The target is a Uma2 family endonuclease from Pseudomonadota.

Target sequence: MSEAGQLPKRAVLLDGEIYDMPEDGERHINHAMRIAANIIRAIDAEKYFVGVQTTLRLSKHNAPSPDIYVLADGPPQGIVPAERILLVVEVADTSLNDDLTDSASRYARHAVRDYWVVDVNARAIVIHRTPHDGAYQSIARVEASQIAQALLIPDLAIALDHVVPEA

Starting minibinder: SAQKADLEALFKELDKKIAELDKVNKKEAAVYRGLKKNLTYDFSNYLAADKEEQNTLYPPNSKKLIVVIGLTKEAYAKSKAELAAAS

Folding the sequences together gives this model.
């Protein structure tokens, strides 16, 4: 695994199966880090934990590594109950279909109340809310020039055009 | 390893850039200090592993560090320009 130049990234556990995470491209990393910095700027770091591409264990059989997540009351320890999870953000460059299907179902099954998919190519945020029976009942698209307001973090609102301006 | 040395150099450069930013914009420096905390998690796991484990571990991605250094430099330039305009 750590042979000659290509090293695997941290593994994730999805519905009981272990997957190696592929390396991110530069565009994906740029979007994710700019969004993460904006979130950290907007919130009280004393009260919240901002996870950046690190494990979020949702249950015994599910431990994804979201691009960004925000927790109430500090860093994750073991299985993180849904009431602590204030926001999950996935940045979709090449993973859009999975982020809108399998991952969305997984987060809904774990009662994640505010789930954002940032579509890098179309420059929009797809906001998923109201999880029920493994699906989100509210799905809305916010264009890059519009403000996306976090459901559970009053001071967090972003517009992609401001956070990740086009070159 | 050479990859470990490269990562250590990148973290050192990030620390330097955050310190420079802190001189002109403490709020923004705190933002990048917070972001560094998450990047340090990956690096800390790599450093904490024994030698055999390091050969199989998934080291931190240097691309993330390079991007964050760039963002910190961007924030410094913006902050410095704002101070110059206010004087």

Every structure and binding outcome here is computed, and none comes from an experiment.

What does V31D, in the binder's second helix, do to the starting design? The mutant is predicted to bind far worse. Binder V31 rests against target A37, I40 and R41, and with aspartate no reliable complex emerges. Burying a charge on this largely nonpolar patch probably costs more than R41 can repay. The starting design remains the parent, the sequence on which substitutions are made.

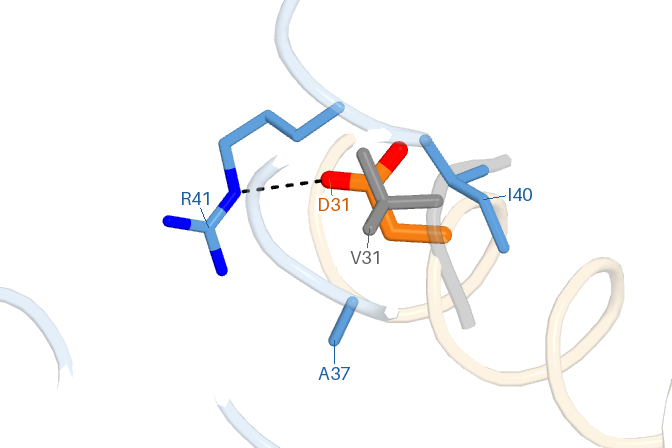
V31D beside target A37, I40 and R41, with the old side chain gray, the new one orange and target residues blue. Dashes in these pictures mark polar contacts in a single prediction; some don't hold up in repeat predictions, and the text doesn't count them.

What about L35S, one turn along? It comes out behind in the prediction. Binder L35 leans against target I40, whereas serine holds no lasting contact, and the binder shifts. A small polar group seems unable to replace leucine's hydrophobic reach.

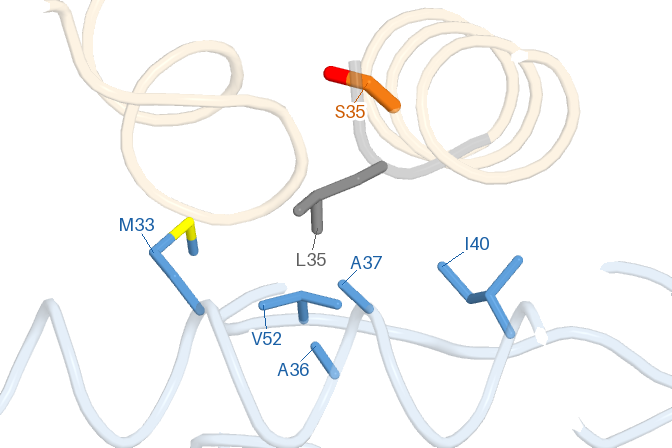
L35S with target M33, A36, A37, I40 and V52.

What happens with V31T/L35F/T56I/L71N, spread over the second and third helices? The set is predicted to destabilize the complex greatly. In the parent, V31 and L35 cover target I40, L71 lies on target M33 and R34, and T56 has no regular partner. The mutant cannot be placed reliably. Added polarity or a crowding ring could be responsible, but no single substitution can be blamed.

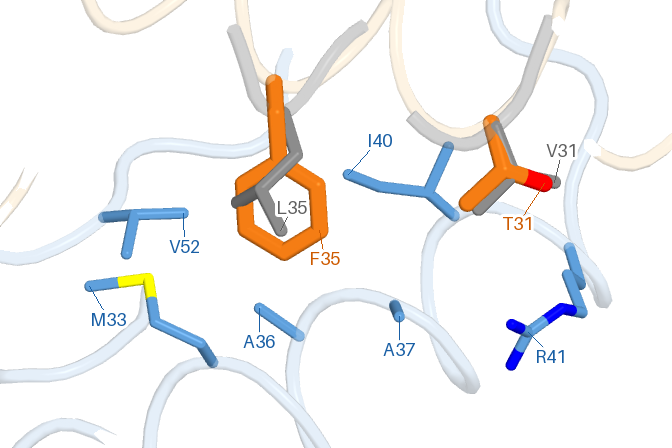
L35F and V31T with target M33, A36, A37, I40, R41 and V52.

How does P59K, in the third helix, fare? It is predicted to stabilize the complex, and this mutant becomes the parent. Proline touches target L7, while lysine lies against target E23. A flexible, positive side chain may suit that acidic neighbor, although no salt bridge appears.

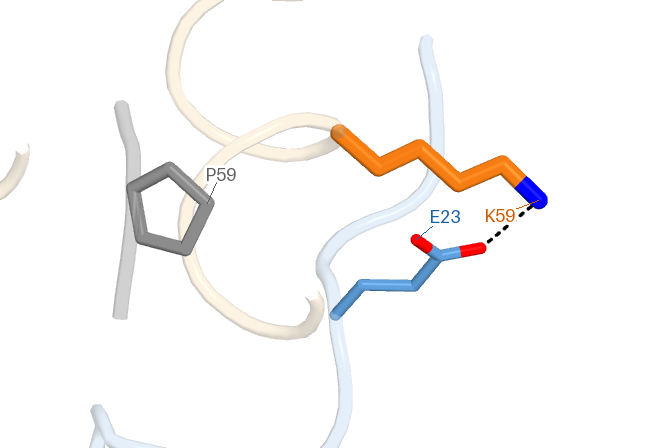
P59K near target E23, with the old binder laid onto the new pose.

What follows from V67D, further down that helix? Predicted binding is about the same, so the parent stays. Valine touches target I29, N30 and M33, and aspartate keeps I29 and M33. Binder position 67 may be exposed enough to tolerate a charge.

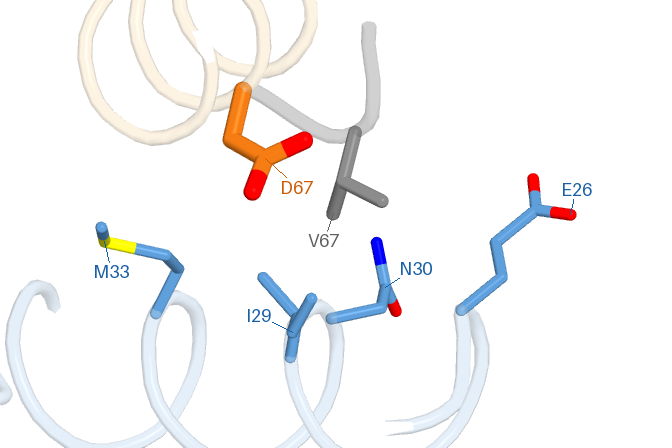
V67D with target E26, I29, N30 and M33.

And V24I, in the first helix? This mutant is predicted to bind better and takes over as parent. Neither side chain engages the target steadily, so the effect is presumably indirect. Elsewhere, binder L35 now reaches target A36 and A37, and binder K37 hydrogen-bonds to the backbone of target A45. The larger residue may adjust how the binder's helices sit together.

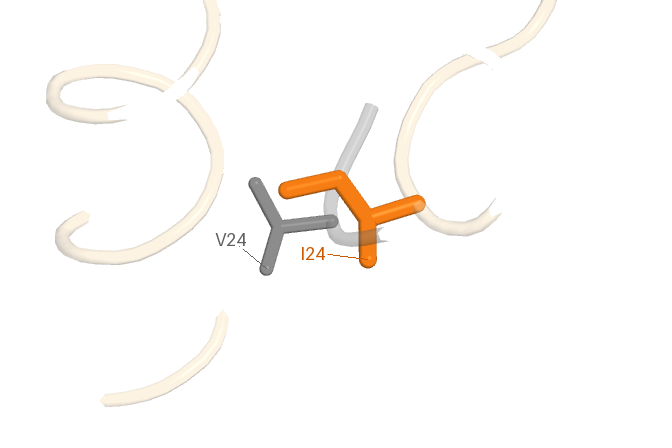
V24I, with no target residue near enough to be drawn.

What does K64H do in the third helix? It is predicted to destabilize the complex. Lysine lies along target M33 and hydrogen-bonds to target T54 and the backbone of V52 and Q53. Histidine touches target I29 and bonds only to Q53, and the binder moves. Lysine's length and amino tip probably fit this target loop better than a short ring does.

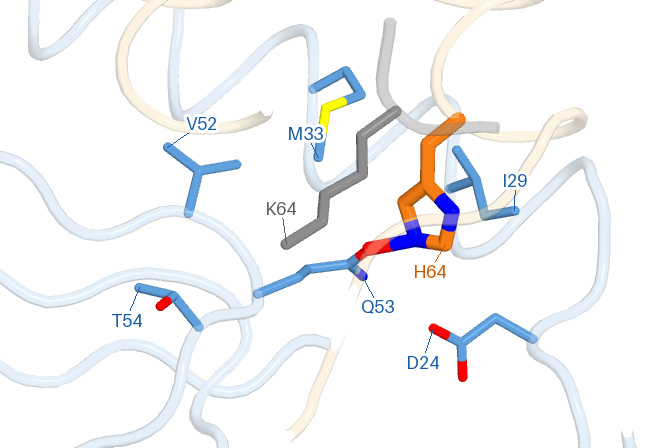
K64H among target D24, I29, M33, V52, Q53 and T54.

Where does I24V/Y32M/R33N/K37A leave the design? Behind the parent, in the prediction. None of the new residues holds on to the target. In the second helix, Y32 gives up only a glancing contact and R33 has none to lose, but K37 gives up hydrogen bonds to the backbone of target A45 and Y48. That loss and the reversal of V24I may both contribute.

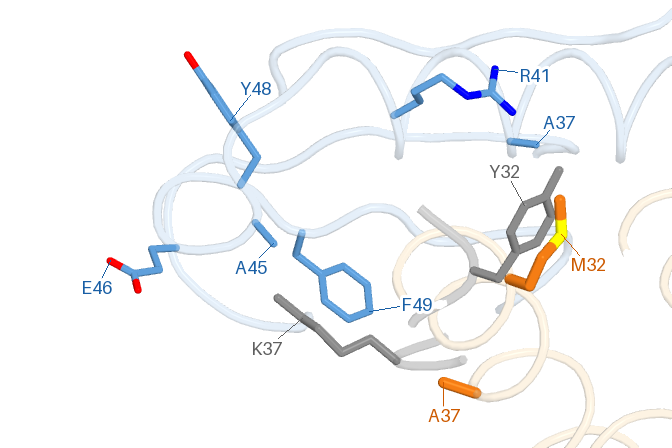
K37A and Y32M with target A37, R41, A45, E46, Y48 and F49.

How about E28A/L39K/K59Y/V68A? Predicted binding is much worse. Binder position 28 loses its salt bridge to target R41, and alanine at 68 only grazes target M33, which valine covers. The new K39 reaches target M33 and the V52 backbone, and Y59 adds target E23 to P8, but these gains apparently cannot offset the losses.

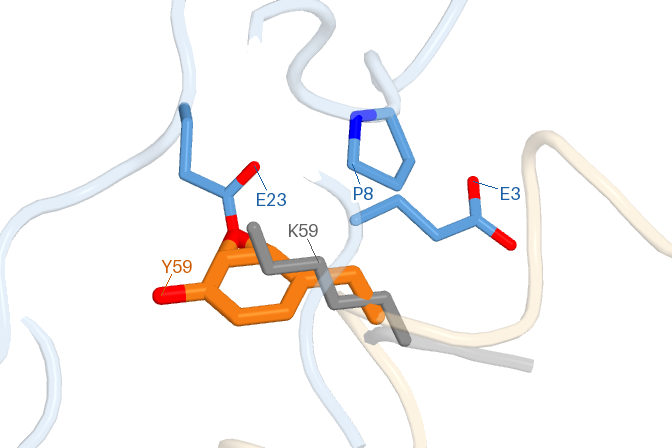
K59Y with target E3, P8 and E23.

What comes of L35M/K59F/K63Y/L71Q? The mutant falls far behind in the prediction. Methionine adds target M33 to leucine's contacts, but phenylalanine lets go of target P8, tyrosine loses lysine's bond to the backbone of target D24, and glutamine merely brushes target M33 and R34. Weaker packing and less positive charge near an acidic stretch are plausible causes, though neither is isolated.

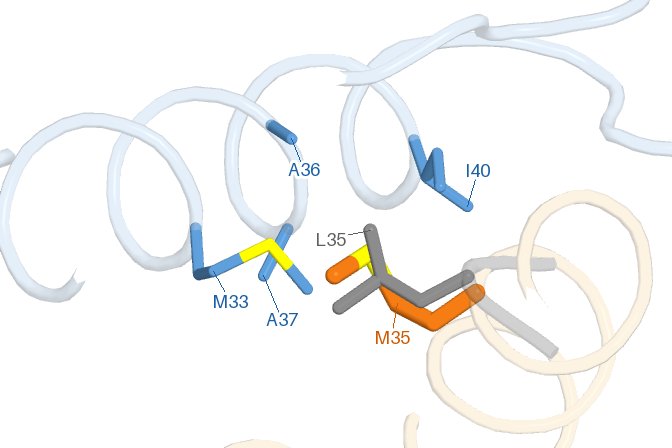
L35M with target M33, A36, A37 and I40.

What does one methyl group do, as G34A in the second helix? The mutant is predicted to bind worse. Glycine scarcely meets target I40, while alanine presses against it. The binder shifts and loses hydrogen bonds to target A45 and T54, so the methyl may act as a wedge.

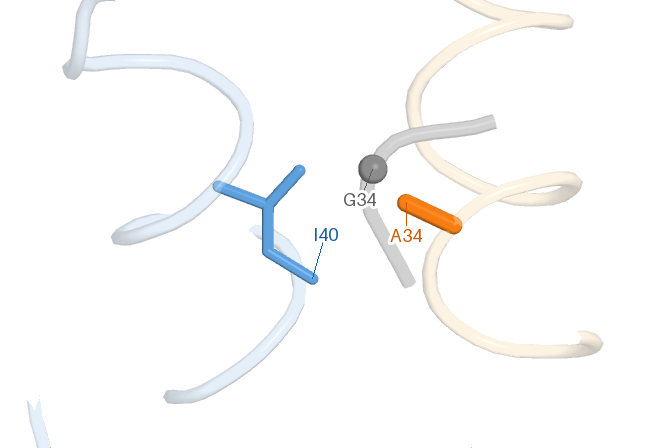
G34A beside target I40.

How does D42T, later in that helix, compare? It comes out behind in the prediction. Aspartate hydrogen-bonds to target T54, whereas threonine only skims target V52, Q53 and T54, and the binder settles differently. The carboxylate probably helps hold the helix against this loop.

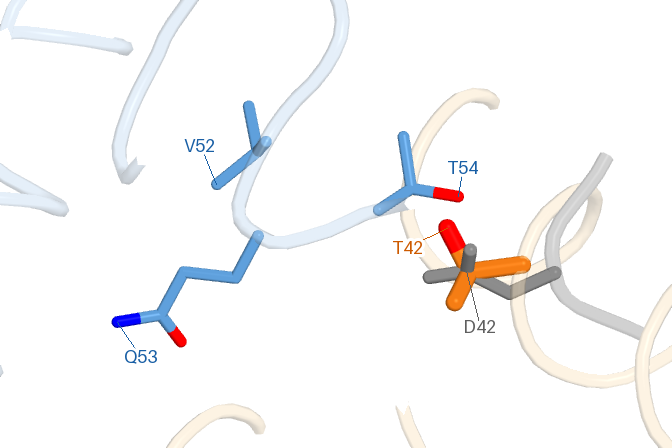
D42T with target V52, Q53 and T54.

What of K37R/Y41K/V68H/L71Y? Together they are predicted to destabilize the complex severely. The parent's Y41 nestles among target F49, T54, P75 and P76, its V68 and L71 cover target M33, and its K37 bonds to the target backbone. The mutant yields no trustworthy arrangement, so disrupted hydrophobic packing is only a likely explanation.

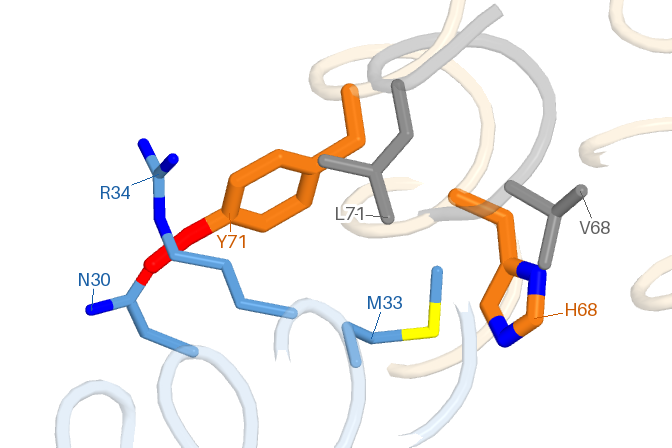
L71Y and V68H with target N30, M33 and R34.

Back in the third helix, what does V67I do? The prediction is essentially level, and the parent is kept. Isoleucine adds target E26 and N30 to valine's I29 and M33, while binder K63 loses its bond to the backbone of target D24. Touching more residues need not improve predicted binding.

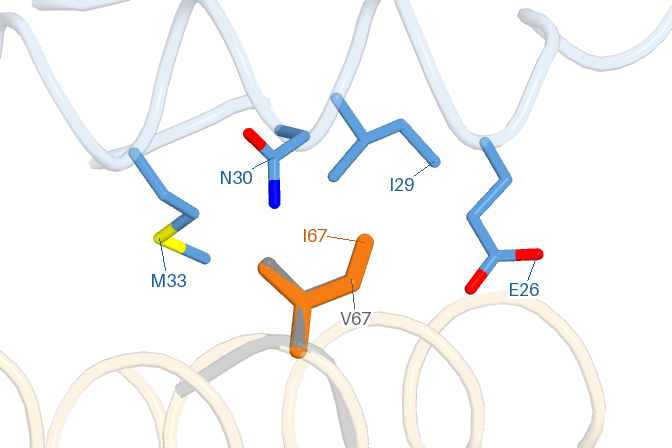
V67I with target E26, I29, N30 and M33.

And V67M at the same site? This one is predicted to bind worse. Methionine retains target I29 and M33 and adds N30, so the contacts do not explain the result. Ordering a longer, more flexible chain might carry a cost that aspartate and isoleucine avoid.

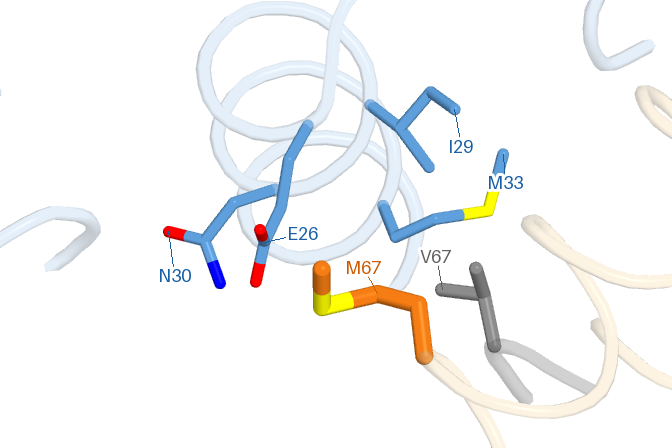
V67M with target E26, I29, N30 and M33.

What is the effect of L35V in the second helix? Predicted binding is far worse. Valine keeps target A37 and I40 but misses A36, and the hydrogen bonds from binder K37 to target A45 and from binder N38 to target T54 disappear. Being hydrophobic seems insufficient here without leucine's length and shape.

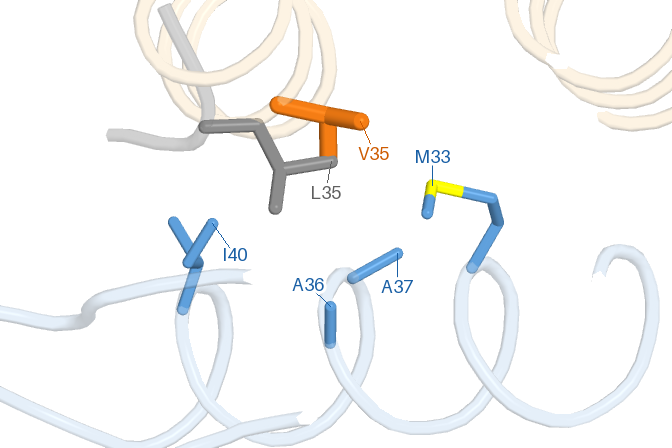
L35V with target M33, A36, A37 and I40.

How does N38S/Y41F/T56K/P60V fare? It comes out ahead in the prediction and becomes the parent. Serine drops asparagine's contacts with target F49 and T54 but keeps G51 and the bond to the V52 backbone. Phenylalanine stays against target F49, T54 and P76 without tyrosine's hydrogen bond. Lysine forms a salt bridge to target D20 where threonine has no partner, and valine sits against target E23, which proline hardly reaches. The new charge pair is an appealing explanation, but the credit belongs to the set.

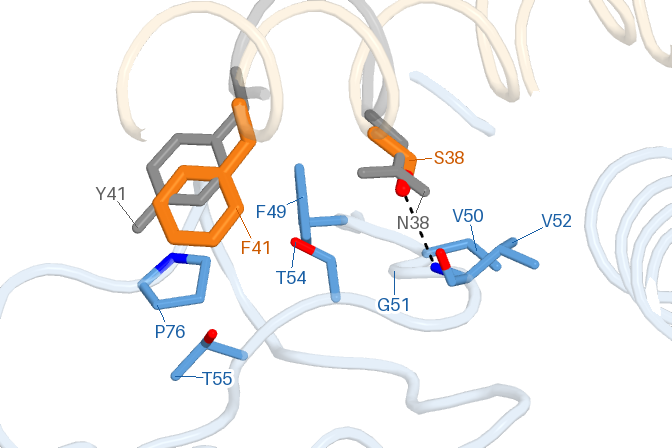
Y41F and N38S with target F49, V50, G51, V52, T54, T55 and P76.

The best design overall is therefore V24I/N38S/Y41F/T56K/P59K/P60V. It is predicted to bind far better than the start, with a confidently modelled interface.

Final minibinder: SAQKADLEALFKELDKKIAELDKINKKEAAVYRGLKKSLTFDFSNYLAADKEEQNKLYKVNSKKLIVVIGLTKEAYAKSKAELAAAS

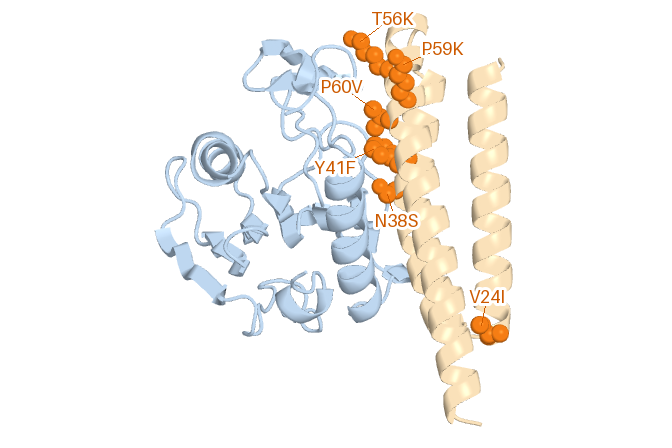
The final complex, with the target pale blue, the binder pale orange and side chains that differ from the start as orange spheres.

What, then, does this target want? The predictions favor nonpolar side chains along the target helix that carries M33, A37 and I40: binder V31 and L35 from the second helix, and V68 and L71 from the third. Binder E28 and E74 flank these, pairing with target R41 and R34. Against the target stretch from A45 to T54, the favored binder offers an aromatic ring at 41 and hydrogen bonds from K37, S38, D42 and K64. It also places lysines at 56 and 59, toward the region of target D20 and E23, and isoleucine at 24, away from the interface.

The predictions disfavor aspartate at binder position 31, a shorter residue than leucine at 35, added bulk at 34, and replacements that weaken the hydrogen bonding of 42 or 64. Position 67 is more forgiving, accepting valine, isoleucine or aspartate, though methionine falls behind.